Client: The site offers exposed strands, with hydrophobic side chains lying among charged ones. How can a nanobody cover the greasy parts while satisfying the polar groups beside them? The target is the DUF4926 domain-containing protein from Williamsia sp. Leaf354.

Target sequence: MRDRIAEHDTVRLTAGIEKLGIPAGSLAVVLAIYTSPREGYEVEVVDDTGETLFQGVVGRGDLEIVKRSSPNG

Starting nanobody: QVQLQESGGGLVAAGGSLRLSCAASGNIEDFVALGWYRQAPGKERELVASISRSGRTNYADSVKGRFTISRDNAKNTVYLAMASLKPEDTAVYYCAAADYSPPIIYFRDEGDYDYWGQGTQVTVSS

Computed backbone of the complex, before any changes:
């Protein structure tokens, strides 16, 4: 069951972005959510220095919600 | 079909300012990104600035702090305010718009922009 994605969520790019050297599973932050003309997610991937590696729009199937592991106990 | 038309280019002295305008024949609120690119002689076309549908902006490092992209949705117009101009800014400037057609749109990739203007020349003299 797919959970809803919200603005400012951290997500993973399922396929990555090969032309930019961004591997599958890379983290991105959701900047905006579009519902027309179709569902879309504006996201940003940053490097270790905080510089934007990718900013663009992807579909829901391109994203996986990052789930927080529960602490043991 | 969307058509884009740039205006506002010209010759300006170093340190001067210009404002470019890009009039669109369609509703610019429907694009996921709008951008300004430039191409100097003998160089590849490069991103200058982009503005997303959400209003977030992105700039080339060489223009940060000097150029400002903006849009006026009511007038279907995108602007590029250029200040502190340098001879290195001399180029043909192109307006571009990205439709949400492909599954992934990268705002810095000119190949992801579907519509392009004819370009306007900016020449900055020493």
């Amino acid at each position: 069951m797919r959970d809803r994605i919200a603005e400012h969520d951290t997500v993973r790019l399922t396929a990555g972005i090969e032309k930019l050297g961004i591997p599958a599973g890379s983290l991105a932050v959701v900047l905006a959510i579009y519902t027309s003309p179709r569902e879309g997610y504006e996201v940003e991937v940053v490097d270790d220095t905080g510089e934007t590696l990718f900013q663009g729009v992807v579909g829901r199937g391109d994203l996986e919600i990052v789930k927080r592991s529960s602490p043991n106990g | 079909q969307v058509q884009l038309q740039e205006s506002g280019g010209g010759l300006v002295a170093a340190g001067g300012s210009l404002r470019l305008s890009c009039a669109a024949s369609g509703n610019i609120e429907d694009f996921v990104a709008l951008g300004w690119y430039r191409q100097a002689p003998g160089k590849e076309r490069e991103l200058v600035a982009s503005i997303s549908r959400s209003g977030r902006t992105n700039y080339a490092d060489s223009v940060k702090g000097r150029f400002t992209i903006s849009r006026d949705n009511a007038k279907n117009t995108v602007y590029l305010a250029m200040a502190s101009l340098k001879p290195e800014d001399t180029a043909v400037y192109y307006c571009a718009a990205a439709d949400y057609s492909p599954p992934i749109i990268y705002f810095r990739d000119e190949g992801d922009y579907d519509y392009w203007g004819q370009g306007t020349q900016v020449t900055v003299s020493s």

Consultant: Every structure and binding verdict here is a computed prediction, not a measurement. Numbering runs sequentially along each chain, without an antibody scheme. Initially, the binder's CDR3 forms backbone hydrogen bonds with target Gln55 and Val57, while CDR2 meets target Tyr34 and Glu42.

Client: What does Asn58→Ile/Tyr100→Leu do to the binder?

Consultant: The modelled interface improves, and both replacements carry forward. In CDR2, Ile58 rests against target Gln55, which asparagine only grazed. In CDR3, Leu100 keeps contact with target Arg38 and Val57, trading Glu39 and Gly40 for Pro37. This design cannot apportion the credit.

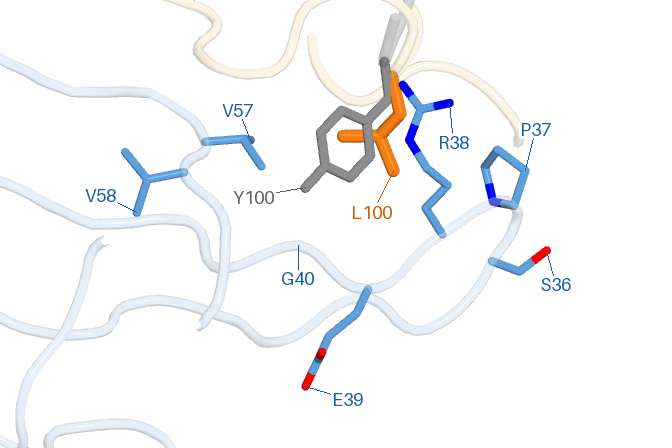
Tyr100→Leu near target Pro37, Arg38 and Val57, with the old side chain gray, the new one orange and target residues blue. In every panel, a dashed line is a polar contact in that particular model; the text counts only contacts that most of the models share.

Client: And Leu100→Glu?

Consultant: It ranks lower than the best design so far. Glutamate touches only target Arg38, losing Pro37, Val57 and the backbone hydrogen bond. A carboxylate probably suits those nonpolar neighbours poorly.

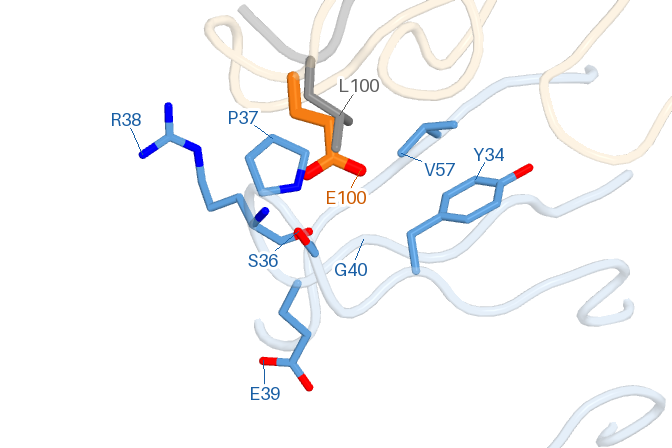
Leu100→Glu beside target Pro37, Arg38 and Val57.

Client: How about Leu100→Phe/Phe107→Tyr?

Consultant: The pair is predicted to be neutral and is not kept. Phe100 exchanges target Val57 for Tyr34. Tyr107, also in CDR3, preserves phenylalanine's contacts and adds a hydrogen bond to target Glu42. Both seem tolerated, though opposing effects could cancel.

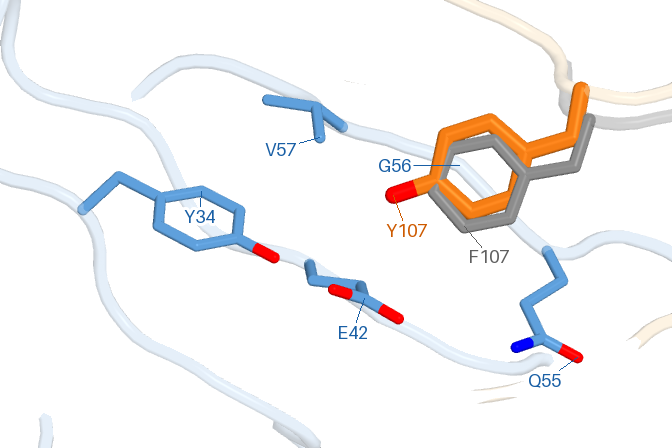
Phe107→Tyr among target Glu42, Gln55, Gly56 and Val57.

Client: What happens with Leu100→Asp?

Consultant: The modelled interface deteriorates. Aspartate forms a salt bridge with target Arg38 but leaves Val57, and binder Val32 loses target Tyr34. Charge pairing apparently cannot repay the lost hydrophobic contact.

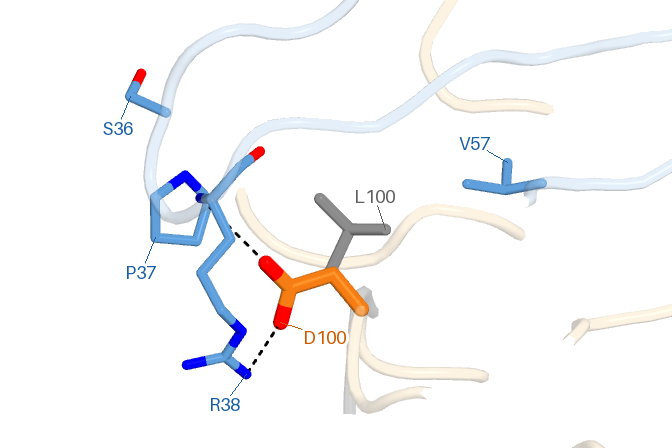
Leu100→Asp near target Pro37, Arg38 and Val57.

Client: What of Tyr106→Asp, further along CDR3?

Consultant: This is superior by the score and becomes the best design so far. Tyrosine lay against target Leu20 and Phe54, whereas aspartate retains only Phe54. Meanwhile, binder Arg108 gains a hydrogen bond to the backbone of target Thr52. Perhaps the smaller residue lets the loop settle differently.

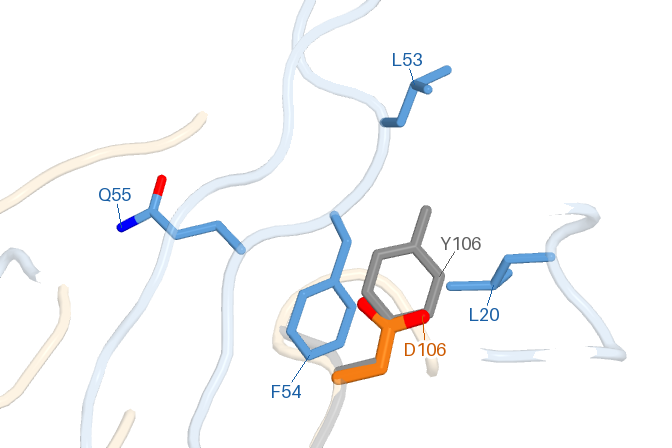
Tyr106→Asp beside target Leu20 and Phe54.

Client: And its neighbour, with Ile105→Ala?

Consultant: That is predicted to be deleterious. The backbone hydrogen bond with target Val57 survives, but alanine no longer nestles against that residue. Isoleucine may add nonpolar cover or, being beta-branched, favor an extended backbone.

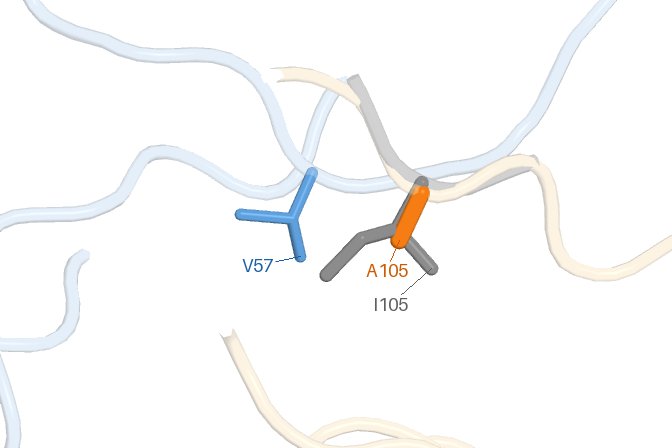
Ile105→Ala opposite target Val57.

Client: How does Ile105→Pro compare?

Consultant: It also ranks lower. Proline keeps both the backbone bond and the contact with target Val57, yet binder Asp109 loses its salt bridge to target Lys19. The rigid ring may disturb the loop further along.

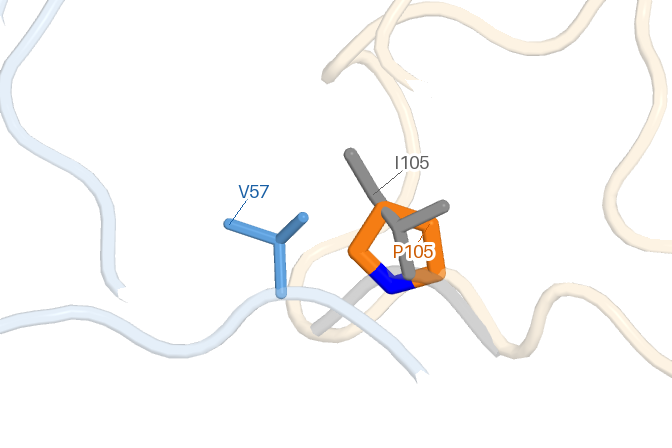
Ile105→Pro opposite target Val57.

Client: Suppose we revert with Leu100→Tyr?

Consultant: The ranking is essentially unchanged, so leucine stays. Tyrosine leaves target Pro37 and regains Glu39, Gly40 and hydrogen bonds in that loop. Elsewhere, binder Ser54 loses its backbone bond to target Tyr34, and Ile105 its side-chain contact with target Val57. This tie hints that Ile58 supplied the earlier gain, although the background now differs.

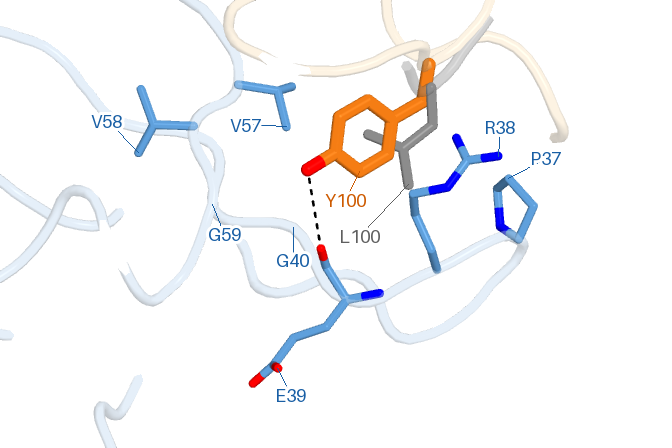
Leu100→Tyr along target Pro37, Arg38, Glu39 and Gly40.

Client: What about Ile58→Leu/Phe107→Leu?

Consultant: The design is inferior by the score. Leu58 still meets target Gln55, but Leu107 loses target Glu42 and Val57. Binder Ile105 also slips off Val57, while Leu100 picks up target Gly40. The missing ring is a plausible cause, though the pair leaves that open.

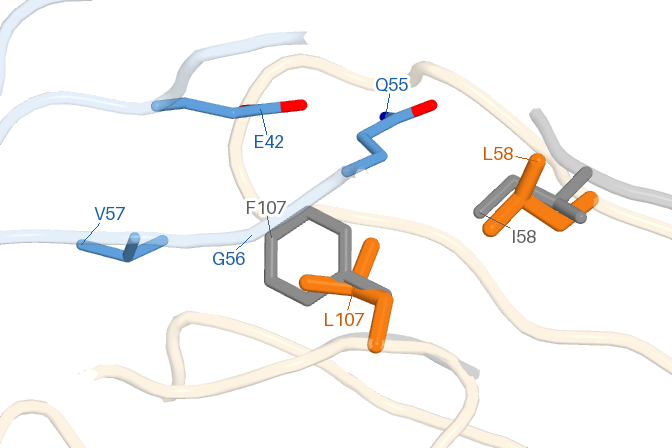
Ile58→Leu/Phe107→Leu around target Glu42, Gln55, Gly56 and Val57.

Client: And Ser52→Ala/Asp106→Asn?

Consultant: Together they are predicted to be deleterious. In CDR2, Ala52 cannot make serine's hydrogen bond to target Glu42 and only brushes it and Tyr34. Asn106 touches target Phe54 as aspartate did. The lost hydroxyl is the visible suspect, but the lost charge could matter too.

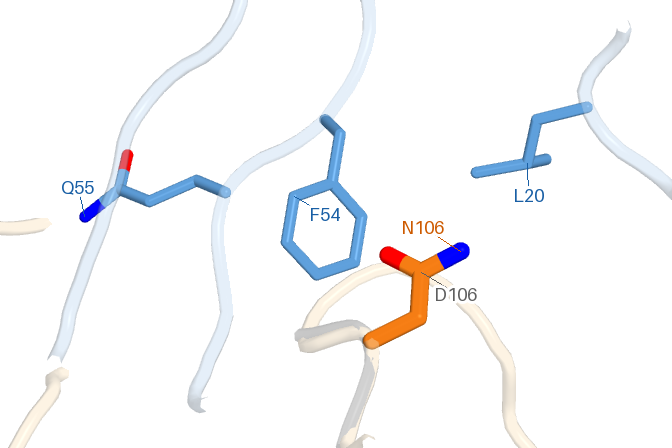
Asp106→Asn near target Leu20, Phe54 and Gln55.

Client: What does Phe107→His give?

Consultant: The modelled interface deteriorates. Histidine keeps target Glu42, Gln55 and Gly56, including the backbone bond to Gln55, but loses Val57. A smaller, more polar ring probably covers this patch less well.

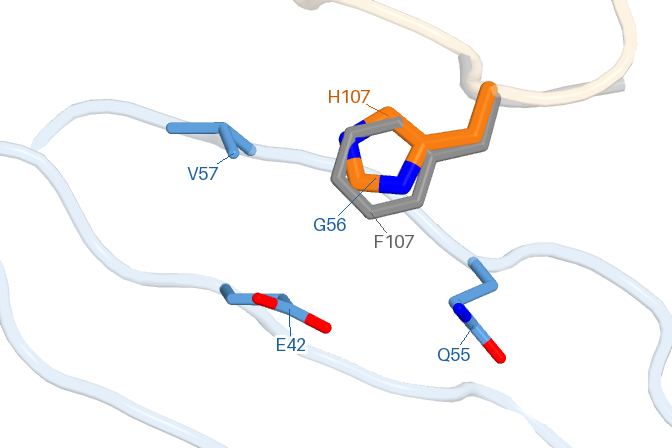
Phe107→His among target Glu42, Gln55, Gly56 and Val57.

Client: And Phe107→Leu by itself?

Consultant: It ranks lower too, so this replacement needs no help from Leu58 to be unfavorable. Contacts with target Glu42 and Val57 disappear, as does binder Ile105's side-chain contact with Val57. Hydrophobicity alone seems insufficient without a broad ring.

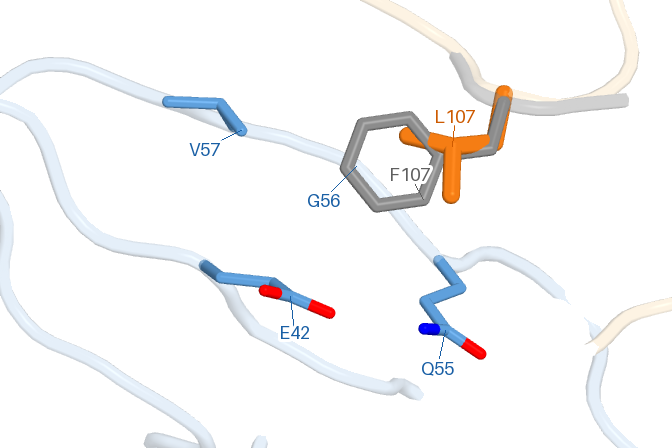
Phe107→Leu facing target Glu42, Gln55, Gly56 and Val57.

Client: How does Ser52→Asp/Phe107→Leu fare?

Consultant: It is inferior to the best design so far by the score. Asp52 puts a negative charge beside target Glu42, where serine made a hydrogen bond, and binder Ser54 loses its bonds to Glu42 and Tyr34. Leu107 again misses target Val57, though binder Arg108 gains contact with target Thr52. Repulsion is plausible, but Leu107 already ranks lower alone.

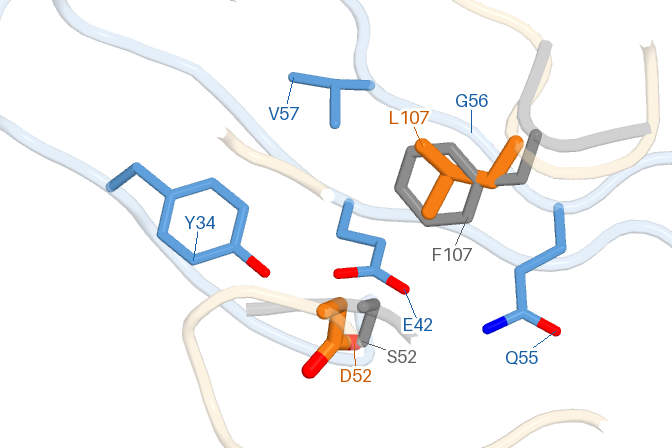
Ser52→Asp/Phe107→Leu near target Tyr34, Glu42 and Val57.

Client: What follows from Asp106→Pro/Arg108→Gly?

Consultant: The design ranks far lower, and its position on the target cannot be predicted reliably. Previously, Asp106 touched target Phe54 and Arg108 bonded to the Thr52 backbone. Proline's constraint and glycine's flexibility on either side of binder Phe107 might disrupt the loop, but there are no dependable new contacts to judge by.

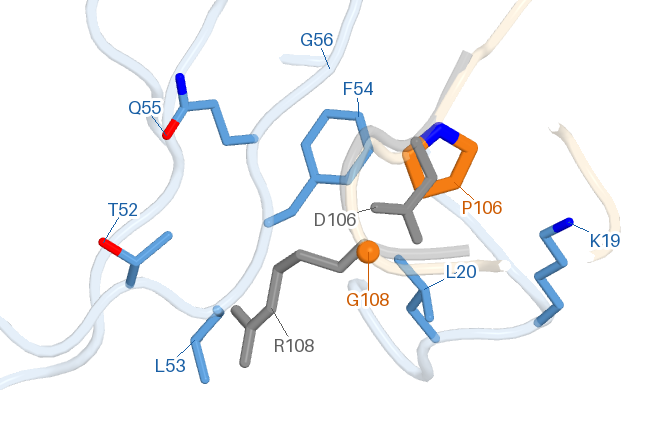
Asp106→Pro/Arg108→Gly, with target Thr52, Phe54 and Gln55 drawn.

Client: And Pro102→Ala, also in CDR3?

Consultant: The modelled interface improves, making this the best design so far. Proline scarcely reached target Arg38, whereas alanine's backbone hydrogen-bonds to it, perhaps because the loop is less constrained. The gain comes despite binder Ser54 losing its backbone bond to target Tyr34, and Ile105 its side-chain contact with target Val57.

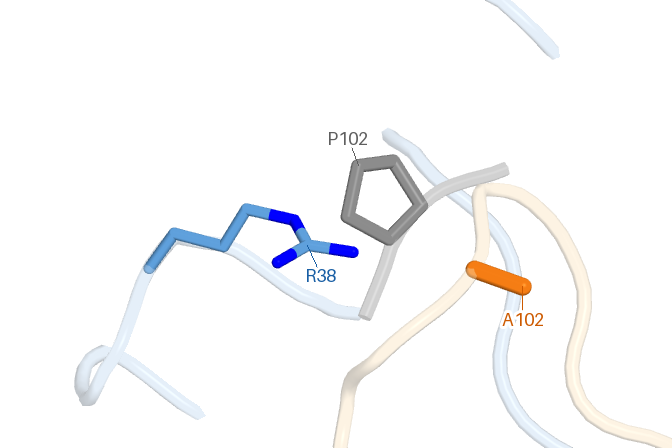
Pro102→Ala beside target Arg38.

Client: In CDR2, what does Arg53→Gln do?

Consultant: It is predicted to be deleterious. Glutamine still lies against target Tyr34 but loses the hydrogen bond to the Ser36 backbone. Arginine's length probably lets it do both jobs.

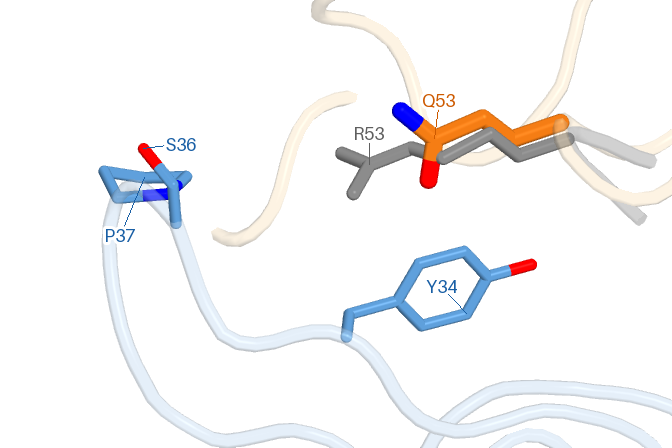
Arg53→Gln near target Tyr34 and Ser36.

Client: And Arg56→Gln in the same loop?

Consultant: That ranks higher and is kept. Glutamine retains target Leu31 and gives up arginine's salt bridge with Glu44, while binder Ser54 recovers its backbone bond to target Tyr34. Exposed salt bridges often contribute little, so the recovered bond may count for more, though the contacts cannot settle that.

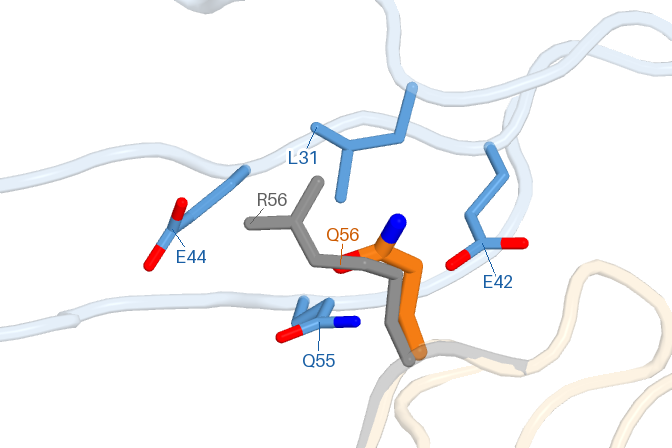
Arg56→Gln near target Leu31 and Glu44.

Client: Which design is best overall?

Consultant: The one carrying Arg56→Gln/Asn58→Ile/Tyr100→Leu/Pro102→Ala/Tyr106→Asp. It ranks far higher than the start, and its interface is predicted with confidence.

Its sequence: QVQLQESGGGLVAAGGSLRLSCAASGNIEDFVALGWYRQAPGKERELVASISRSGQTIYADSVKGRFTISRDNAKNTVYLAMASLKPEDTAVYYCAAADLSAPIIDFRDEGDYDYWGQGTQVTVSS

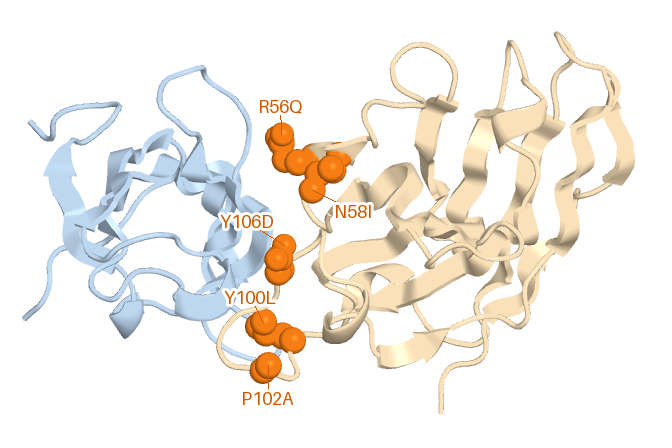
The whole final complex, with the target pale blue, the binder pale orange and side chains that differ from the start as orange spheres.

Client: So what does this target want from a binder?

Consultant: The predictions favor a CDR3 whose backbone pairs with target Gln55 and Val57, using binder Phe107 and Ile105. Position 107 suits a large aromatic ring reaching from target Glu42 to Val57, with tyrosine apparently tolerated. Position 100 suits leucine or an aromatic residue, alanine is preferred to proline at 102, and aspartate to tyrosine at 106.

In CDR2, they favor Arg53 reaching the target's Ser36 backbone, glutamine at 56, and probably isoleucine at 58 and serine at 52 beside target Glu42. Binder Val32 and Ile104 add nonpolar contact, and Asp109 and Asp112 pair with target Lys19, but these go untested.

The predictions argue against acids at 100, alanine or proline at 105, leucine or histidine at 107, and especially Pro106 combined with Gly108. An acid at 52 is suspect too. Overall, they favor covering target Val57 and satisfying backbone hydrogen bonds over simply adding salt bridges.